# A minibinder against a Pseudomonadota 2Fe-2S ferredoxin-type domain-containing protein

Target sequence: MPRIKFVEHDGTVHEVDVDSGSSLMKAAIDNLVPGIDADCGGECSCATCHVVLTDDWFKRLGSPVDREEEMLDMNPERRDTSRLSCQIRISEELEGIEVLLPEFQF

Starting binder: SEERRLAKEIAYIAGELNRELRKLAKRDPEARRLLRRLKRDFRRLMRIYAEGLSGFRELAREFARDAAEIRAFLERKRAQ

The predicted pose of the binder on its target:
């Protein structure tokens, strides 16, 4: 089970161990990590599961594409390493990933 | 497309208004109410856009009216 490190805007850390196969968004919600609204339930028709990755992890996971890119392009809080957490599948390769939670989901 | 361009303009405006309202929301209940309405309007509009549903332009006009109300509110707060 990879260990995921969710970091709130104020620096509060939530470390969770999660089974492979579910999304990063679902992992945060199931473990009661605040800061992800997930208005569309992961259907990629909103941007309320917005997270920010470190440069290293962003390069490893790759840039958002297709629908995710379109939705992020409409998010006024988008950062250079933004992703939609519903579009990131948990695998053993995510061991130790740091996931930064924005102050507001817009 | 025209809708995409309008959606991007709305996103810019929404972001600007959000940042201004957040400065007041801690102390001002009206600022908090306006902020919640701004986010609701924006999320509804973006969902319609993302899903290709009818009603985008109607929601865009509603956003414009709400944005004007927010700007008037912000002007009043600056005068105090």

All structures and effects on binding described here came from a prediction model, not from experiments.

## Around the target's Glu70 and Met74

The first mutant, G52R, left predicted binding essentially unchanged. Binder Gly52, in the loop after helix 2, had no stable contact, and arginine only grazed the target's Glu70. The starting design remained the current lead.

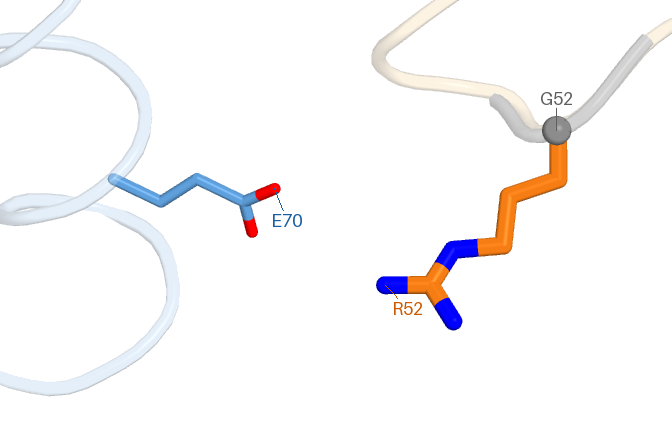
G52R near the target's Glu70, with the old side chain in gray, the new one in orange and target residues in blue. Throughout, dashed lines are the polar contacts of just the one model drawn; the text counts only contacts that most of the models share.

A7M came out ahead in the prediction and became the current lead. Ala7, on binder helix 1, already rested against the target's Met74. Methionine kept that partner, and its longer, flexible side chain probably covered it more fully. Elsewhere, binder Lys39 moved from the target's Gln105 and Phe106 to Phe104, and binder Arg4 lost its salt bridge to Glu70.

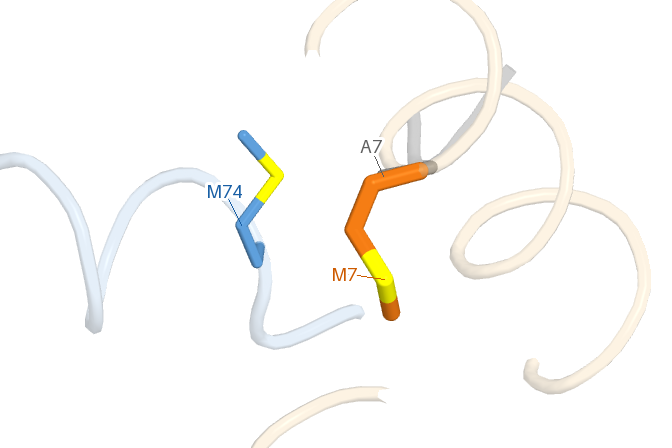
A7M beside the target's Met74.

## The target's C-terminal phenylalanines

N18I+K39W+Y49R was expected to reduce affinity sharply and was dropped. In the current lead, Asn18 on helix 1 lay against the target's Phe104 and Phe106, Lys39 on helix 2 touched Phe104, and Tyr49 contacted Met74 and hydrogen-bonded to Glu70. The mutant could not be placed reliably on the target, so no single edit could be blamed.

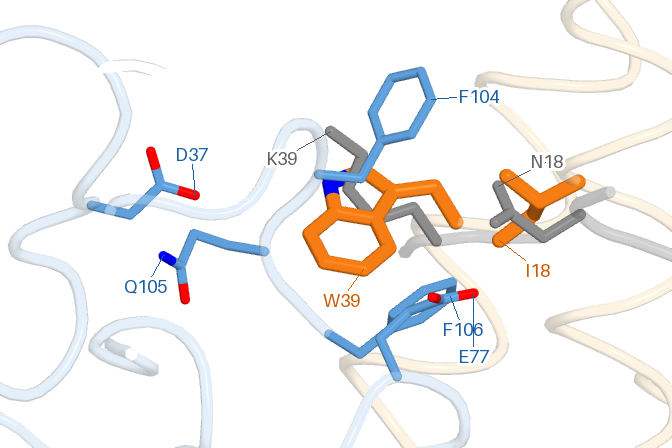
K39W and N18I with the target's Asp37, Glu77, Phe104, Gln105 and Phe106.

R22F underperformed in silico and was set aside. Arg22, on binder helix 1, had formed a salt bridge with the target's Glu103 while lying against Phe104. Phenylalanine touched both but could not pair with the charge, and binder Lys39 lost Phe104. A purely hydrophobic ring may have suited this partly acidic spot poorly.

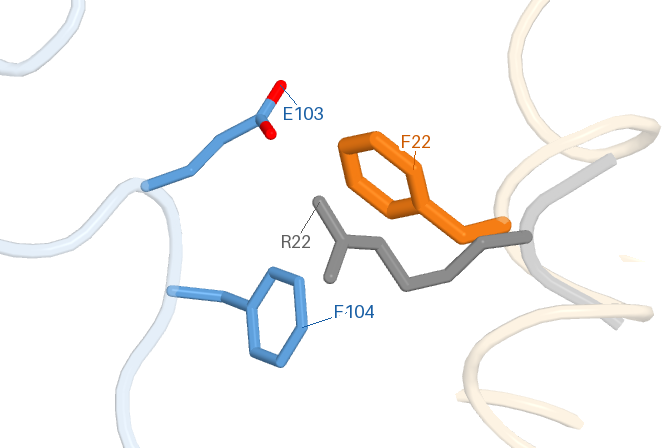
R22F with the target's Glu103 and Phe104.

## Helix 2 and the following loop

Predicted binding improved with Y49W+E51K+G52R, which became the current lead. Binder Trp49 gave up the tyrosine's hydrogen bond to the target's Glu70 but packed against Met71 as well as Glu70 and Met74. Binder Glu51 had sat near the target's like-charged Glu43, and lysine turned that repulsion into a salt bridge while still touching Ser45. Arg52 now paired with Glu70, and binder Arg47 replaced Arg43 as the partner of the target's Asp39.

Broader hydrophobic cover and better charge matching were both plausible reasons. G52R had made little difference alone, but the contributions within this combination could not be separated.

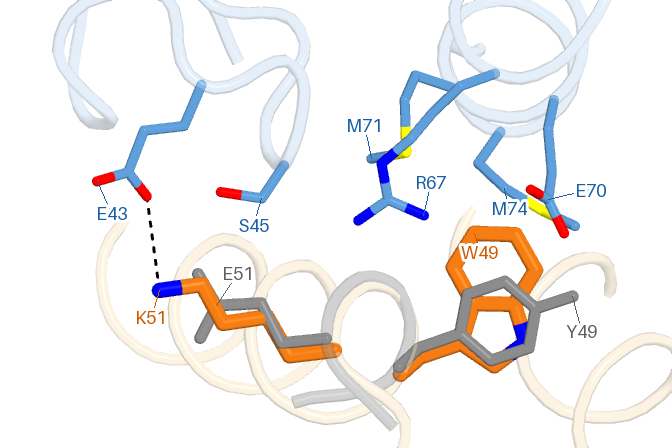
Y49W and E51K with the target's Glu43, Ser45, Arg67, Glu70, Met71 and Met74.

R22K+L35I+M46F performed about like the current lead in silico and was not adopted. Binder Lys22 kept the Glu103 salt bridge but left Phe104, and Ile35 lost the leucine's faint contact with that same target ring. On helix 2, Phe46 reached the target's Ser45, Cys46, Ala47 and Met71 in addition to Met74, the methionine's partner. Gains and losses may have cancelled, or each may have mattered little.

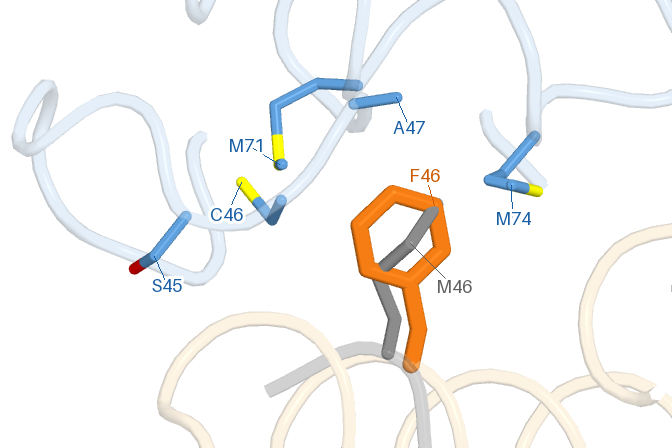
M46F among the target's Ser45, Cys46, Ala47, Met71 and Met74.

## Along helix 1

R22H was predicted to be harmless but offered no gain, so arginine stayed. Histidine kept the contact with the target's Phe104 and lost the Glu103 salt bridge, while binder Asn18 and Lys39 slipped off Phe104. That bridge therefore seemed dispensable here, and its loss alone could not explain the R22F result.

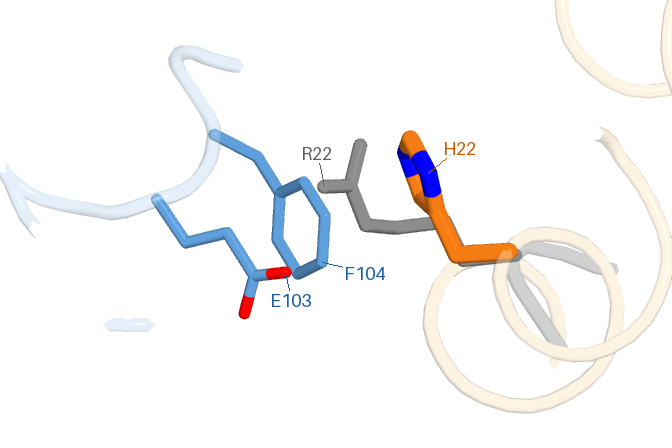
R22H with the target's Glu103 and Phe104.

G15Q came out behind in the prediction and was discarded. Binder Gly15 had only brushed the target's Pro76 and Phe106. Glutamine packed against Pro76 and hydrogen-bonded to its backbone, but the salt bridge from binder Arg19 to the target's Glu77 disappeared. The added bulk may have disturbed the helix's close approach.

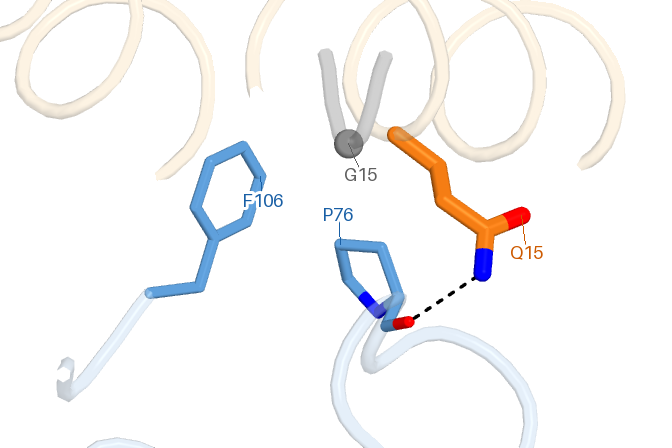
G15Q near the target's Pro76 and Phe106.

The reversion M7A reduced predicted binding, so Met7 stayed. Both side chains touched the target's Met74, and the identity of the partner thus explained nothing. Together with A7M, the result suggested that the extent of hydrophobic packing mattered here.

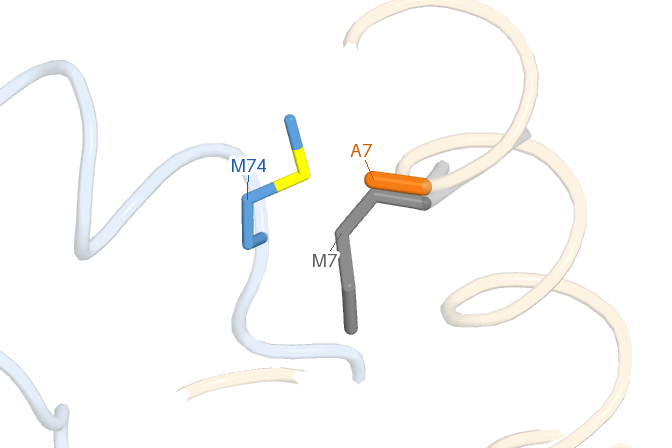
M7A beside the target's Met74.

## Helix 2 against the target's loop and helix

A50L was predicted to be very harmful and was rejected. Binder Ala50 nestled against the target's Ser45 and Met71, with its backbone hydrogen-bonded to Arg67. Leucine kept the packing and added Glu70, but the hydrogen bond vanished and neighboring Trp49 lost Glu70 and Met71. Polar contacts also rearranged elsewhere, suggesting that the larger side chain had shifted the binder.

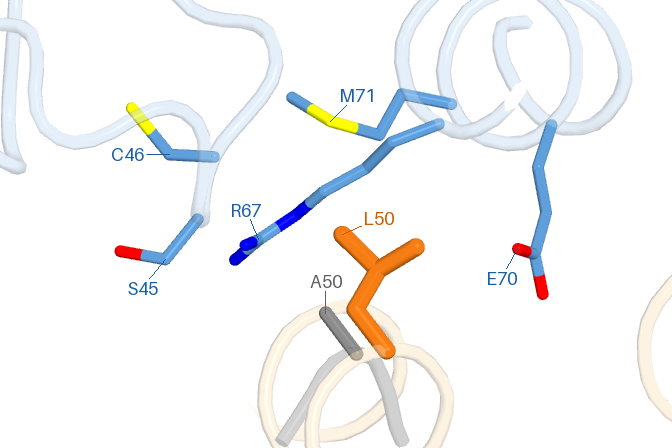
A50L with the target's Ser45, Cys46, Arg67, Glu70 and Met71.

A50V also fell far behind in the prediction and was not kept. Valine touched the target's Arg67 and Met71 but lost Ser45 and the backbone hydrogen bond. Binder Trp49 left Met71, and Arg52 lost its bridge to Glu70. Even a modest increase in size seemed too much, and valine's low helix propensity may have added to the cost.

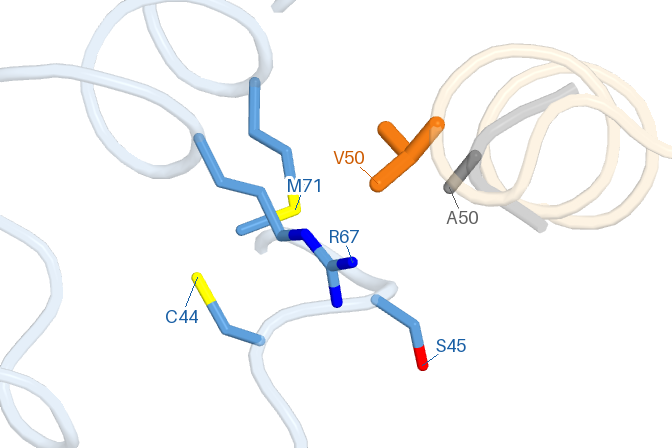
A50V with the target's Cys44, Ser45, Arg67 and Met71.

With R43Y, predicted binding was reduced, and arginine was retained. Binder Arg43 had formed a salt bridge with the target's Asp37, packed against Thr48 and Phe106, and hydrogen-bonded to the backbone of Gln105 and Phe106. Tyrosine merely rested on Asp39 and Cys46, and binder Arg22, Lys39 and Arg47 also lost contacts. A neutral ring apparently could not replace a charged group that donates hydrogen bonds in several directions.

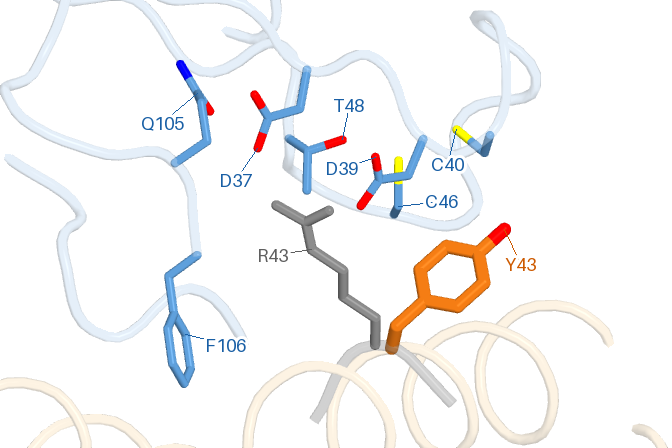
R43Y with the target's Asp37, Asp39, Cys40, Cys46, Thr48, Gln105 and Phe106.

## Helices 1 and 3

N18G was expected to enhance affinity and became the current lead. Binder Asn18 had touched the target's Phe104 and Phe106, whereas glycine made no lasting contact. Binder Arg22 took over from Arg19 in pairing with the target's Glu77. Removing a polar side chain from beside the rings may have let helix 1 settle better, although the contacts did not establish this.

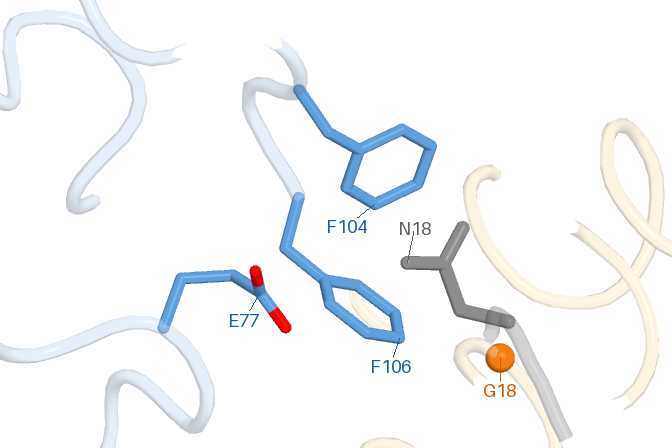
N18G near the target's Glu77, Phe104 and Phe106.

Predicted binding was about unchanged by A68R, which was not carried forward. Position 68 lay on binder helix 3, where neither alanine nor arginine engaged the target. A salt bridge reappeared between binder Arg4 and the target's Glu70 without evident benefit.

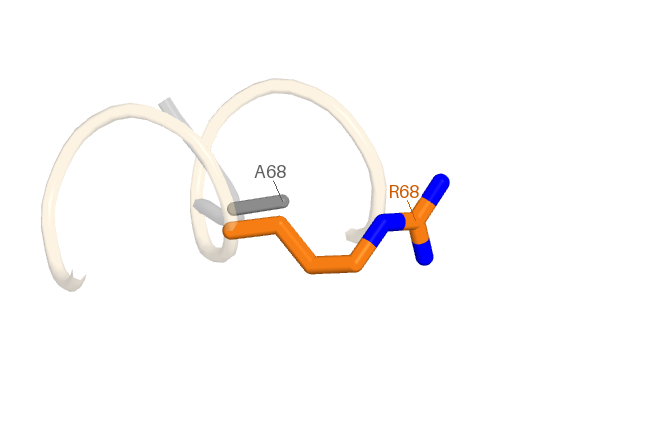
A68R on the binder, with no target residue close enough to be drawn.

R22H, now made alongside Gly18, underperformed in silico and was dropped. Arg22 had been bridging to the target's Glu77 and touching Phe104. Histidine kept Phe104 and hydrogen-bonded to Glu103, while binder Arg19 reclaimed Glu77 and Leu38 lost the target's Phe106. The earlier tolerance of this edit suggested that arginine mattered more once it reached Glu77.

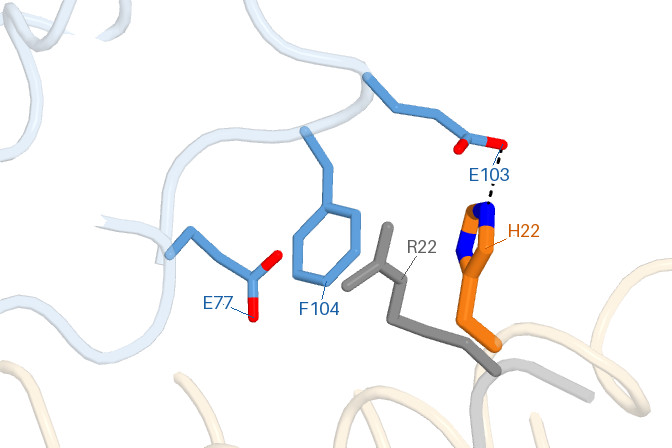
R22H with the target's Glu77, Glu103 and Phe104.

## The end of helix 2

A50N was predicted to be harmful, and alanine stayed. Asparagine kept the packing against the target's Ser45 and Met71 and hydrogen-bonded to Arg67 and the backbone of Cys44 and Ser45, but the bond from the binder's own backbone to Arg67 was lost. The polar contacts may have softened the penalty relative to leucine and valine, yet all three results pointed to a site too tight for larger side chains.

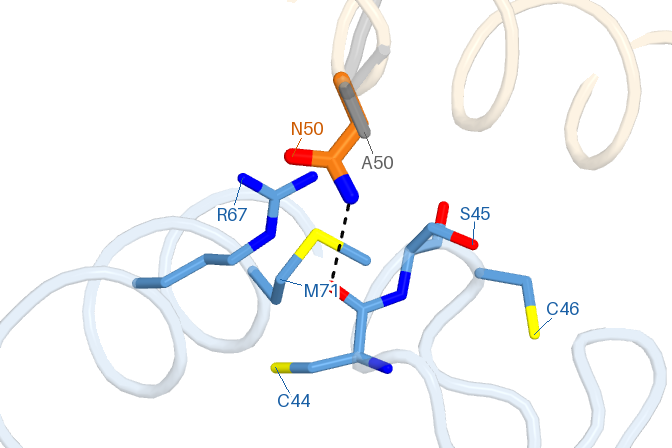
A50N with the target's Cys44, Ser45, Cys46, Arg67 and Met71.

## What the target wants from a binder

The best design carried A7M+N18G+Y49W+E51K+G52R. It far outperformed the start in silico, with a confidently modelled interface.

Final binder: SEERRLMKEIAYIAGELGRELRKLAKRDPEARRLLRRLKRDFRRLMRIWAKRLSGFRELAREFARDAAEIRAFLERKRAQ

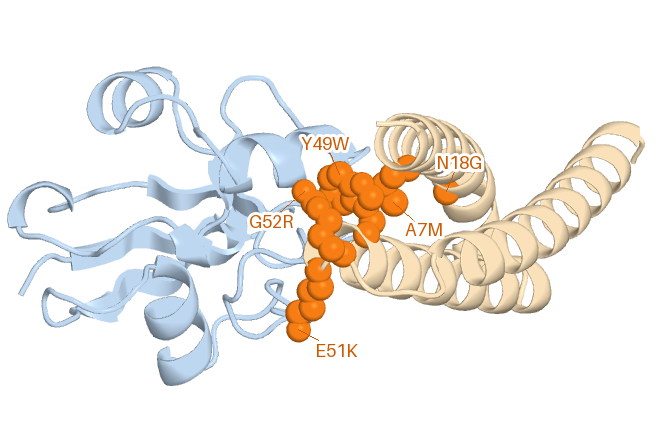
The whole final complex, with the target in pale blue, the binder in pale orange and side chains that differ from the start as orange spheres.

The predictions favored hydrophobic cover over the target's Met74 and Met71, supplied by binder Met7, Ala11, Met46, Trp49 and Ala50. At position 7, methionine was preferred to alanine. A second patch, the target's Pro76, Phe104 and Phe106, was covered by binder Ala14, Leu35, Leu38 and Phe42 and the long side chains of Arg22 and Lys39.

Around these patches, the models favored positive side chains facing the target's acids: Arg4 and Lys8 at Asp73, Arg22 at Glu77, Arg43 at Asp37, Arg47 at Asp39 and Lys51 at Glu43. Binder Arg43 also held the target's C-terminal backbone. Trp49, Lys51 and Arg52 were predicted to help as a group, though Arg52 had no steady contact in the final model.

Where the binder approached closely, the predictions favored small residues: glycine at 15 and 18, and above all alanine at 50. They argued against added bulk at those positions, tyrosine at 43 and aromatic replacements for Arg22 in the final setting. Extra contacts were no guarantee of better predicted binding, especially when they displaced existing ones.